Researcher: This site mixes charged helix faces with exposed aromatic rings and loop backbone, so a binder must cover greasy patches while satisfying the polar groups beside them. The target is the HTH-type transcriptional regulator PuuR from Streptococcus, and the binder is an antibody Fv.

The target sequence is: MEANQLQKYIAERIRECRKEQNLSQEQLSNQAGLGVKAIQNIENMKYDFKIHTLERVLTALGMTVEDFFNFPLSNNSVPITTLIDNISDLSHTKKLKIISLFNEIVKNID

The starting Fv is: VH: QITLKESGPTLVKPTQTLTLTCTVSGFDVRFFEVHWIRQPPGKALEWLGVIFFFDIKFYNAAFMSRLTITKDNSKNQVVLTMNNMDPVDTATYYCARQGLSSRAFAYWGQGTLVTVSS VL: DIQMTQSPSSLSASVGDRVTITCKASQDIGNRLAWYQQKPGKAPKLLIYDASKLQTGVPDRFSGSGYGTDFTFTISSLQPEDIATYFCQQSRNYVWTFGQGTKLEIK

Predicted complex (target, then binder):
């Protein structure tokens, strides 16, 4: 996995989710309670984002984390026990890929 | 506007390999999933498999040994390869994408009928 | 695999009738159930997701309910254009499975 692939993935998902809801970057910034250029900066990858910033954006889009990744996680924030249960149902190779993704998310929490 | 379109051969001989291409528009296959589903004439839909972000793949166990799903990111395409075709594999093949906040298939291609016969 | 069993397999009703189709999952799927309409020669169309949520652009005469293993799909007042086959589909895990379908005809 190349550096910043997770950040790029999240930025592109935000852009596509915003566009499908017919929201401008400014409108989503305002709905998320962020500065007027916040979504523009996130989508253009101007800086690393914090997990709380992502949570605000997802709330403004009306999406859970599971909805946003569109992948079978828990219904809310991911507790370790729920993630372990989902991993245990997968092949070894797929477990490693998901664990790698989770580790990248943890690395970008600040 | 989100669209998906299946393309490939409509007639395949038994034992040959089927290759179908799903060309998508309105989203980037790097960041969104594409499923393959088929429907034999007059029968129920059968889910074949999916490719998610980071090339995470799941296959229906019944087809797993002869099924491969890959992406061509530069062409915004998803490719289904199915080996050792048999007349029972005659079906309409669809590609589909989930809705943004659901696991249900909100977007479907028109489908392509593949006939497997001599 | 989670198996989905629909009933009835076919039914015939008059315009204006209330139509009910049921779907049973072989294990608990929470609310991860969708309903589709398919007309001959066409791709399926999503009507209901997460058991009860109406897909954008779908008339409100279509509704769904249920949780766990037992699910119901309802057309409150059947219209002529509702002739189709209807499927349920579960999305609880990484193996998406469909019901056998219910063929709906107008008398």
């Amino acid at each position: 996995m190349e550096a910043n692939q997770l950040q790029k993935y999240i930025a592109e998902r935000i852009r596509e989710c915003r566009k499908e809801q017919n929201l401008s970057q400014e409108q989503l910034s305002n709905q998320a309670g962020l500065g007027v250029k916040a979504i523009q900066n996130i989508e253009n990858m101007k800086y690393d984002f914090k997990i709380h910033t992502l949570e605000r954006v997802l709330t403004a889009l009306g999406m859970t984390v599971e909805d946003f990744f569109n992948f079978p996680l828990s219904n809310n924030s991911v507790p370790i026990t729920t993630l372990i249960d989902n991993i245990s149902d997968l092949s070894h190779t797929k477990k490693l890929k998901i664990i790698s993704l989770f580790n990248e998310i943890v690395k970008n929490i600040d | 506007q989100i669209t998906l379109k299946e393309s490939g051969p409509t007639l395949v001989k038994p034992t040959q390999t089927l290759t179908l291409t799903c060309t998508v528009s309105g989203f980037d296959v790097r960041f969104f999933e594409v499923h393959w589903i088929r429907q034999p004439p007059g029968k129920a839909l059968e889910w074949l498999g999916v490719i998610f972000f980071f090339d995470i793949k799941f296959y229906n166990a019944a087809f797993m040994s002869r099924l491969t799903i890959t992406k061509d990111n530069s062409k915004n395409q998803v490719v289904l390869t199915m080996n050792n075709m048999d007349p029972v594999d005659t079906a309409t093949y669809y590609c589909a994408r989930q809705g943004l906040s659901s696991r249900a298939f909100a977007y479907w291609g028109q489908g392509t009928l593949v006939t497997v016969s001599s | 695999d989670i198996q989905m069993t629909q009933s009835p397999s076919s039914l015939s009703a008059s315009v204006g009738d209330r139509v009910t189709i049921t779907c049973k999952a072989s294990q608990d799927i929470g609310n991860r159930l969708a309903w589709y309409q398919q007309k001959p020669g066409k791709a399926p169309k999503l009507l209901i997701y997460d058991a009860s949520k109406l897909q954008t652009g779908v008339p409100d005469r279509f509704s769904g309910s249920g949780y766990g293993t037992d699910f119901t799909f309802t057309i409150s007042s059947l219209q002529p254009e509702d002739i189709a086959t209807y499927f349920c589909q579960q999305s609880r895990n990484y193996v998406w499975t469909f019901g056998q379908g219910t063929k709906l005809e107008i008398k």

Modeller: All the structures and binding effects here come from computation, not measurement. Numbering runs sequentially along each chain, not by an antibody scheme. Binder residues are marked heavy or light, and each design is compared with the parent, the best design so far.

Researcher: Is heavy Phe53 to Tyr, in CDR-H2, likely to make the binder stickier?

Modeller: No, it is predicted to be less sticky. The parent's ring sits against target Tyr9, Phe69, Phe71 and Leu101. A hydroxyl may be costly in such greasy surroundings, but the variant has no reliable pose to confirm that.

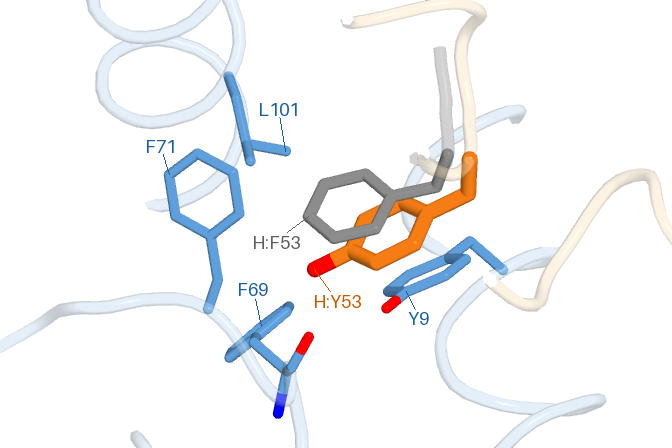
Heavy Phe53 to Tyr, overlaid on the parent's pose near target Tyr9, Phe69, Phe71 and Leu101, with the old side chain gray, the new orange and target residues blue. Here and below, any dashes link polar atoms that lie close in one sampled model; the text counts only contacts that most of the models share.

Researcher: How does recognition change with heavy Phe54 to Met, Ile56 to Gln, Arg97 to His and Gly99 to Glu together?

Modeller: Predicted recognition worsens. In the parent's CDR-H2, Phe54 grazes target Gln5 and Leu6, and Ile56 rests on target Phe71. In CDR-H3, Arg97 forms a salt bridge with target Glu20, and the Gly99 backbone hydrogen-bonds to target Asn70. The swaps put these contacts at risk, but the variant cannot be placed confidently, and no single swap can be blamed.

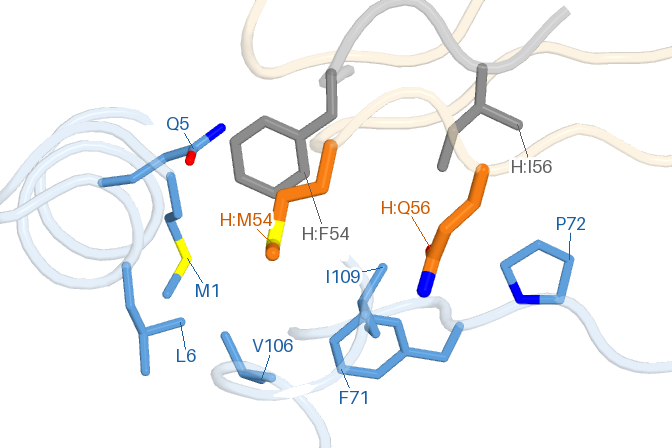
Heavy Phe54 to Met and Ile56 to Gln, with target Gln5, Leu6, Phe71 and Pro72.

Researcher: Which binds more strongly, heavy Asp55 to Arg or the parent?

Modeller: The parent, by prediction. This CDR-H2 aspartate has no lasting target contact and the variant's pose is uncertain, so contacts don't explain the cost of reversing the charge.

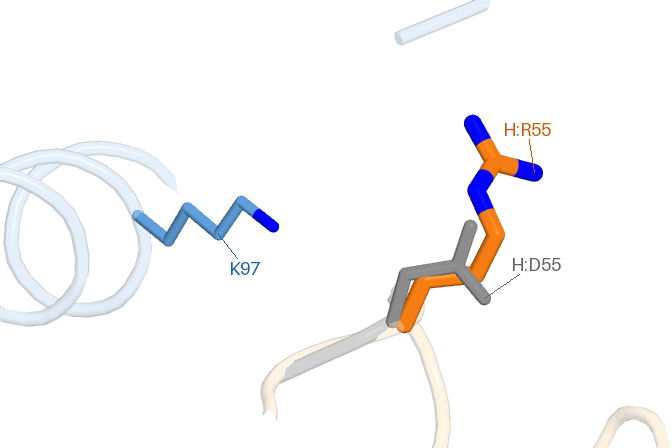
Heavy Asp55 to Arg, overlaid on the parent's pose, with target Lys97.

Researcher: Is the binder likely stickier with heavy Asp28 to Ser, Phe32 to Trp, Phe53 to Tyr and Ser101 to Arg?

Modeller: Yes, it is predicted to be stickier, and this becomes the parent. In CDR-H1, Ser28 hydrogen-bonds to target Glu16 through backbone and side chain, where aspartate had no steady partner. Heavy Trp32 keeps the old packing on target Arg13 and Glu16, reaches Cys17 and hydrogen-bonds to Glu16, as an indole can and a phenyl cannot. In CDR-H3, Ser101 only brushed target Asp67, whereas the longer arginine bonds to target Gln21 and the backbone of Leu61 and Gly62.

Heavy Tyr53 retains only target Tyr9 and Leu101. The pose also shifts, bringing heavy Ile2 onto target Glu20 and breaking, among other contacts, heavy Gln98's bond to target Asn70. The credit belongs to the four swaps as a set.

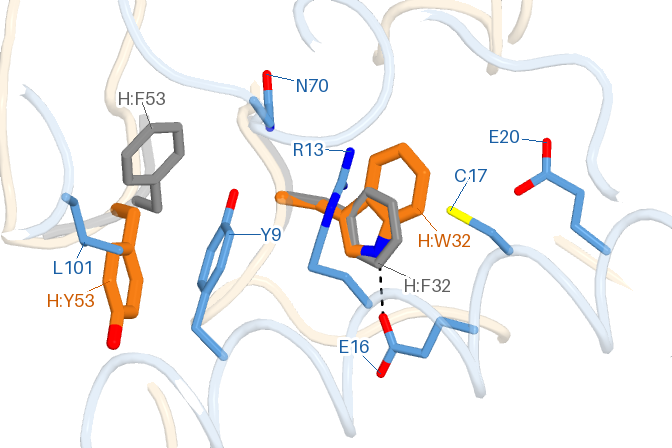
Heavy Phe32 to Trp and Phe53 to Tyr, with the old binder overlaid on the new pose near target Tyr9, Arg13, Glu16, Cys17 and Leu101.

Researcher: How does heavy Leu100 to Val alter recognition?

Modeller: It is expected to worsen. This CDR-H3 leucine lies against target Cys17, Glu20, Gln21 and Met63. Valine may be too short to span that patch, though the variant gives no dependable pose.

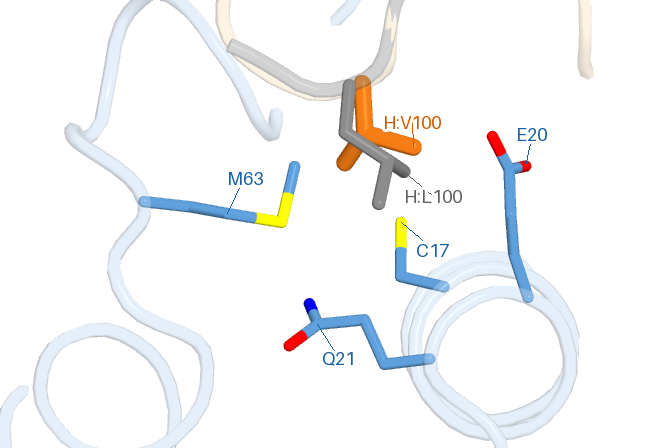
Heavy Leu100 to Val, overlaid on the parent's pose, with target Cys17, Glu20, Gln21 and Met63.

Researcher: Rank heavy Phe31 to Tyr against the parent.

Modeller: The variant is predicted to bind more strongly and is carried forward. Both rings pack from CDR-H1 onto target Tyr9 and Glu12. Tyrosine also packs against target Arg13, where phenylalanine made a backbone hydrogen bond. A ring with a polar tip plausibly suits this charged helix face.

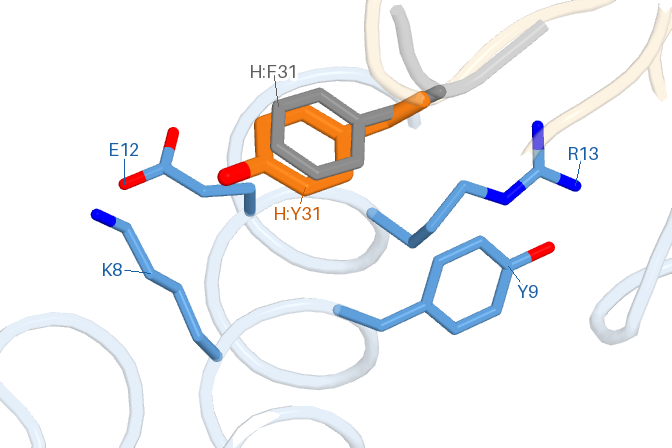
Heavy Phe31 to Tyr, with target Lys8, Tyr9, Glu12 and Arg13.

Researcher: Would heavy Glu33 to Gly make the binder stickier?

Modeller: No, it is modelled as less sticky. The CDR-H1 glutamate's hydrogen bond to target Asn70 gives way to a backbone one. Heavy Trp32 gains packing on that asparagine, but heavy Ser28 loses a bond to target Glu16. Glycine may loosen the loop.

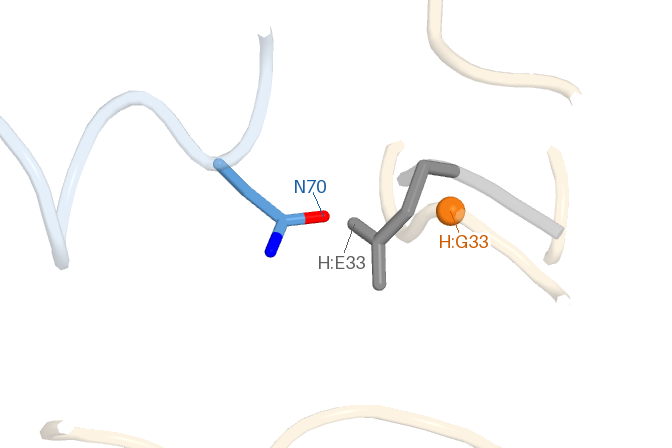
Heavy Glu33 to Gly, with target Asn70.

Researcher: What happens to recognition with heavy Phe52 to His, Tyr53 to Trp, Asp55 to Asn and Tyr107 to Arg?

Modeller: It is predicted to worsen greatly. Heavy Phe52 lay against target Asn70 and Phe71; histidine keeps the latter contact and bonds to the target backbone at Phe69 and Asn70. Heavy Trp53 still packs against target Tyr9 and adds hydrogen bonds to it, Gln5 and Phe69. Heavy position 55 stays unengaged.

However, Arg107 in CDR-H3 loses tyrosine's packing and hydrogen bond with target Glu20. The pose shifts, parting heavy Ile2 from target Glu20 and heavy Ser28 from target Glu16. The new bonds apparently cannot repay the losses at those glutamates, though no swap is isolated.

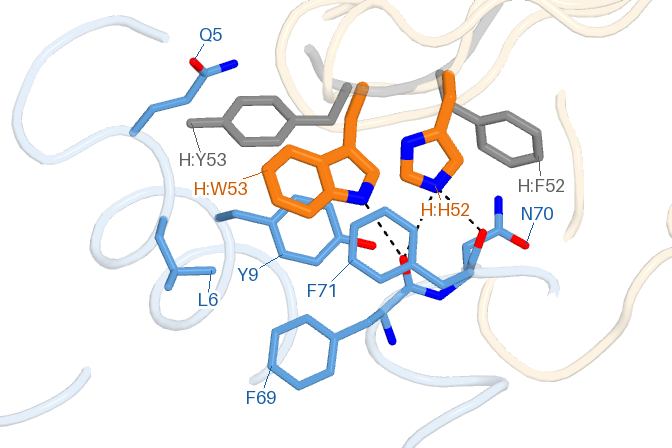
Heavy Tyr53 to Trp and Phe52 to His, with the old binder overlaid on the new pose near target Gln5, Tyr9, Phe69, Asn70 and Phe71.

Researcher: Between heavy Arg101 to Asn and the parent, which binds more strongly?

Modeller: The parent is computed to be stronger. Asparagine keeps the bond to the backbone of target Gly62 but loses those to Gln21 and Leu61. It probably lacks the reach and spread of donors that arginine offers.

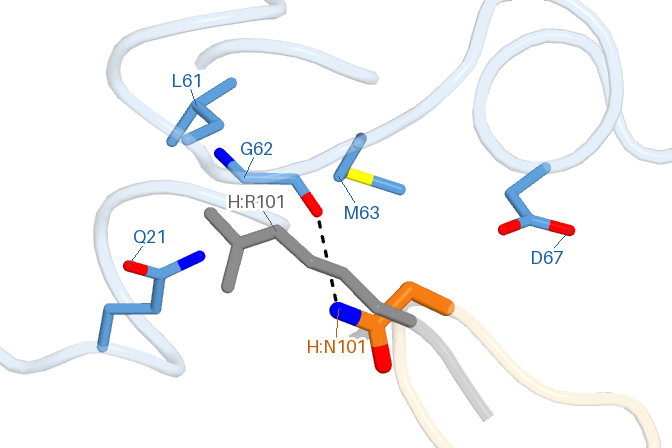
Heavy Arg101 to Asn, with target Gln21, Leu61 and Gly62.

Researcher: Is heavy Tyr31 to Arg likely to be stickier?

Modeller: No, it is predicted to be far less sticky. Arginine still lies against target Tyr9 and Glu12 and even forms salt bridges with Glu12 and Glu16. But it trades packing on target Arg13 for a backbone bond, and heavy Ser28 loses a bond to target Glu16. A ring seems worth more here than charge pairs, perhaps because these must first shed water.

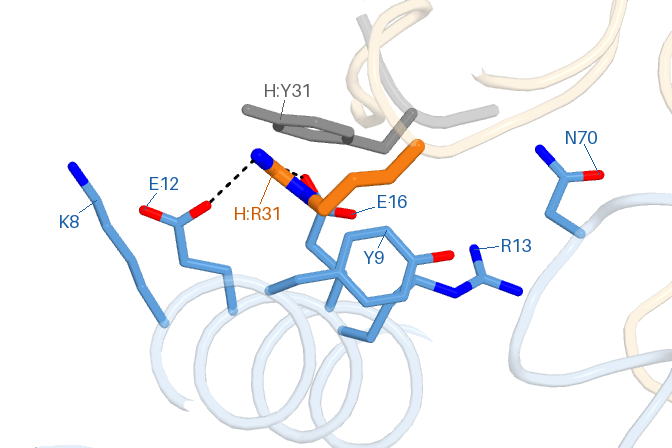
Heavy Tyr31 to Arg, with target Tyr9, Glu12, Arg13 and Glu16.

Researcher: How does heavy Tyr53 to Pro affect recognition?

Modeller: Predicted recognition improves, making this the new parent. Proline keeps the contact with target Tyr9, and neighbouring heavy Phe54 now packs there too. Its small, rigid ring may shape CDR-H2 or leave room for that neighbour.

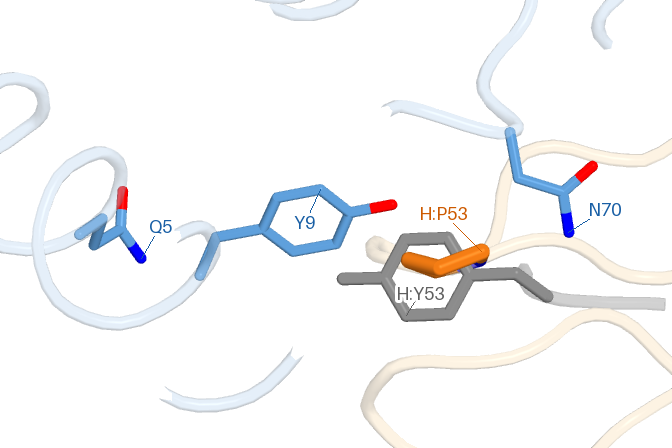
Heavy Tyr53 to Pro, with target Gln5, Tyr9 and Asn70.

Researcher: Rank the combination of heavy Trp32 to Phe, Pro53 to Phe, Phe58 to Leu and Arg101 to Thr against the parent.

Modeller: The parent is predicted to bind far more strongly. Heavy Phe32 loses target Cys17 and the hydrogen bond to Glu16. Heavy Phe53 touches target Phe71 as well as Tyr9, but heavy Phe54 leaves both. In CDR-H2, Leu58 keeps target Pro72 while losing Leu83 and Asn86. Heavy Thr101 exchanges arginine's hydrogen bonds for packing on target Met63. Some new packing elsewhere seems not to compensate, and the blame cannot be divided.

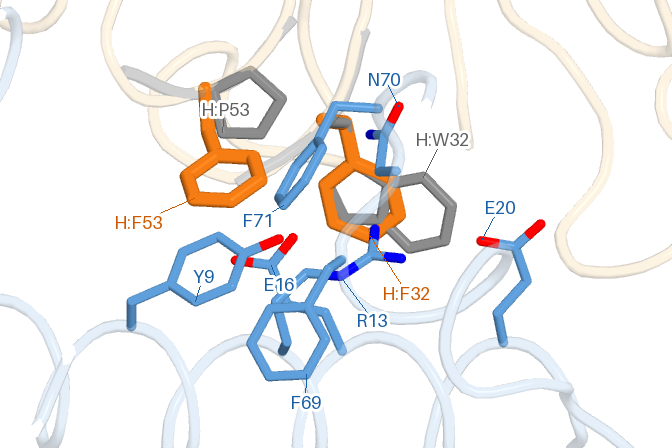
Heavy Trp32 to Phe and Pro53 to Phe, with the old binder overlaid on the new pose near target Tyr9, Arg13, Glu16 and Phe71.

Researcher: Does heavy Val29 to Leu make for a stickier binder?

Modeller: No, it is expected to be less sticky. Neither residue steadily touches the target, yet heavy Ser28 loses a bond to target Glu16. The extra bulk may nudge CDR-H1 out of position.

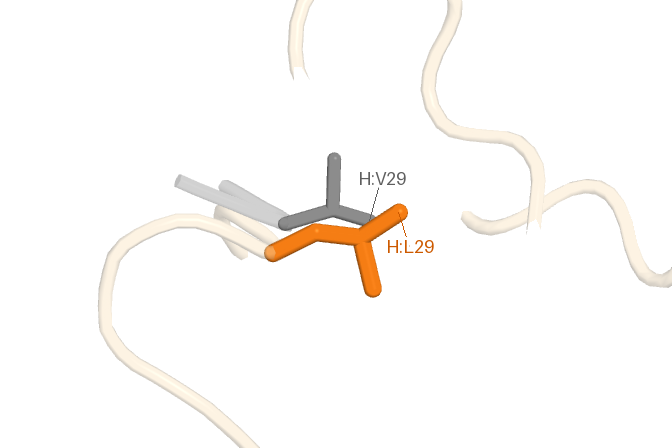
Heavy Val29 to Leu, with no target residue near enough to draw.

Researcher: What does heavy Glu33 to Arg do to recognition?

Modeller: Modelled recognition worsens sharply. Arginine still hydrogen-bonds to target Asn70 and adds packing there, while heavy Tyr31 gains a backbone bond to the same residue. These contacts don't explain the drop. Since glycine also fares worse, glutamate's charge or shape may matter.

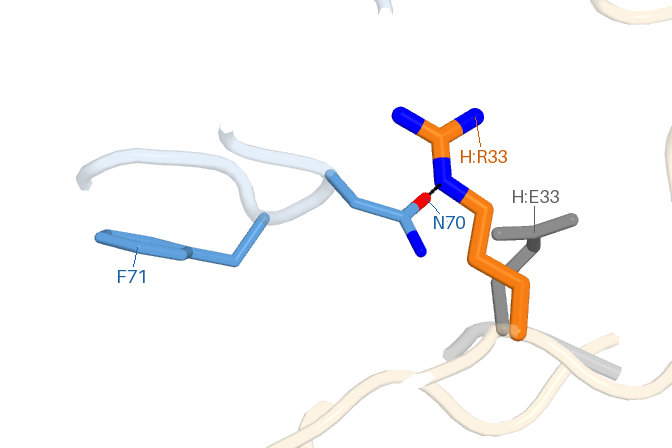
Heavy Glu33 to Arg, with target Asn70 and Phe71.

Researcher: Which is stronger, heavy Ala104 to Ser or the parent?

Modeller: Neither; their predicted binding is about equal, and the parent stays. Neither side chain at this CDR-H3 position holds a target contact, which fits a small change passing unnoticed.

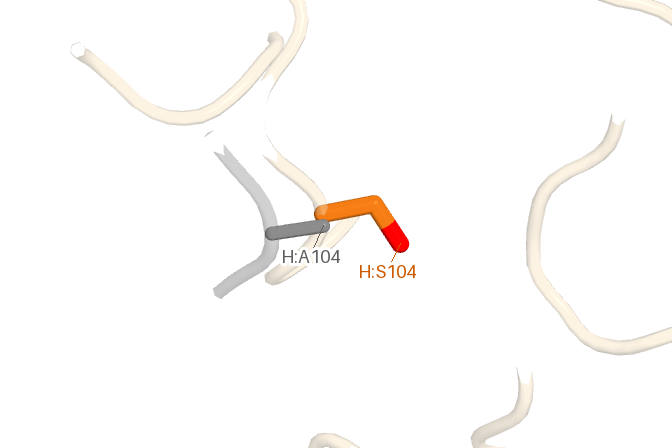
Heavy Ala104 to Ser, with no target residue near enough to draw.

Researcher: Is heavy Tyr31 to Phe likely to make this parent stickier?

Modeller: No, it is predicted to be less sticky. Both rings pack against target Tyr9, Glu12 and Arg13, both residues make a backbone bond to Arg13, and phenylalanine adds one to target Asn70. The contacts don't reveal the hydroxyl's advantage, but the preference matches the earlier comparison.

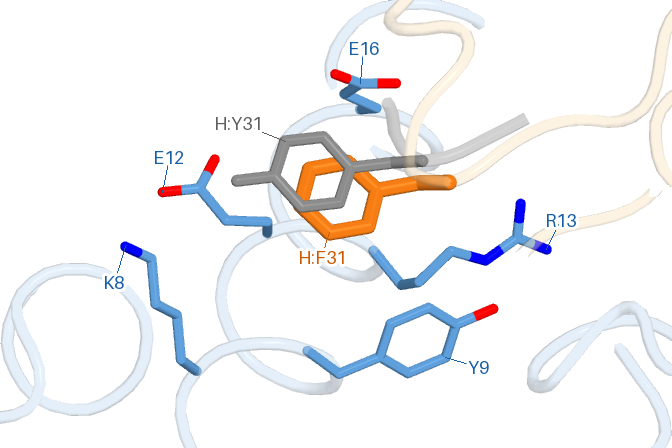
Heavy Tyr31 to Phe, with target Tyr9, Glu12 and Arg13.

Researcher: Which design is best overall?

Modeller: The one carrying heavy Asp28 to Ser, Phe31 to Tyr, Phe32 to Trp, Phe53 to Pro and Ser101 to Arg. It is predicted to bind far better than the start, with moderate confidence in its interface.

Its sequence is: VH: QITLKESGPTLVKPTQTLTLTCTVSGFSVRYWEVHWIRQPPGKALEWLGVIFPFDIKFYNAAFMSRLTITKDNSKNQVVLTMNNMDPVDTATYYCARQGLRSRAFAYWGQGTLVTVSS VL: DIQMTQSPSSLSASVGDRVTITCKASQDIGNRLAWYQQKPGKAPKLLIYDASKLQTGVPDRFSGSGYGTDFTFTISSLQPEDIATYFCQQSRNYVWTFGQGTKLEIK

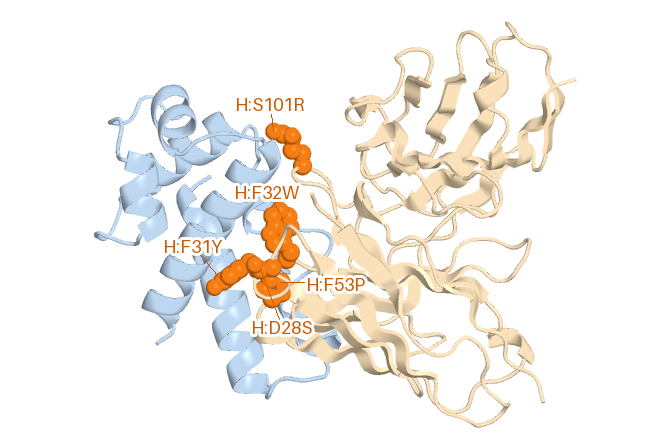
The whole final complex, with the target pale blue, the binder pale orange and side chains that differ from the start as orange spheres.

Researcher: So what does this target want from a binder?

Modeller: Along the target helix from Tyr9 to Cys17, the predictions favor aromatics with polar groups: heavy Tyr31, supported by single swaps, and heavy Trp32, supported only in combinations, as is heavy Ser28. Around target Gln21 and Leu61 to Met63, they favor reach, from a hydrophobic heavy Leu100 and a hydrogen-bonding heavy Arg101. Glutamate is preferred at heavy position 33, facing target Asn70, while heavy Arg97 and Tyr107 hold target Glu20.

In CDR-H2, proline is favored over tyrosine at 53, with heavy Phe52, Phe54, Ile56 and Phe58 covering the greasy surface around target Phe71 and Pro72. Light Tyr94 joins that patch, and salt bridges link heavy Lys57 to target Asp89 and light Arg32 to target Glu66, though no swap tests these three.

The predictions disfavor arginine at heavy 31, 33 or 55, glycine at heavy 33, leucine at heavy 29, and shorter side chains at heavy 100 or 101. They tend to favor preserving the hydrogen bonds to target Glu16 and Glu20 over adding contacts at their expense.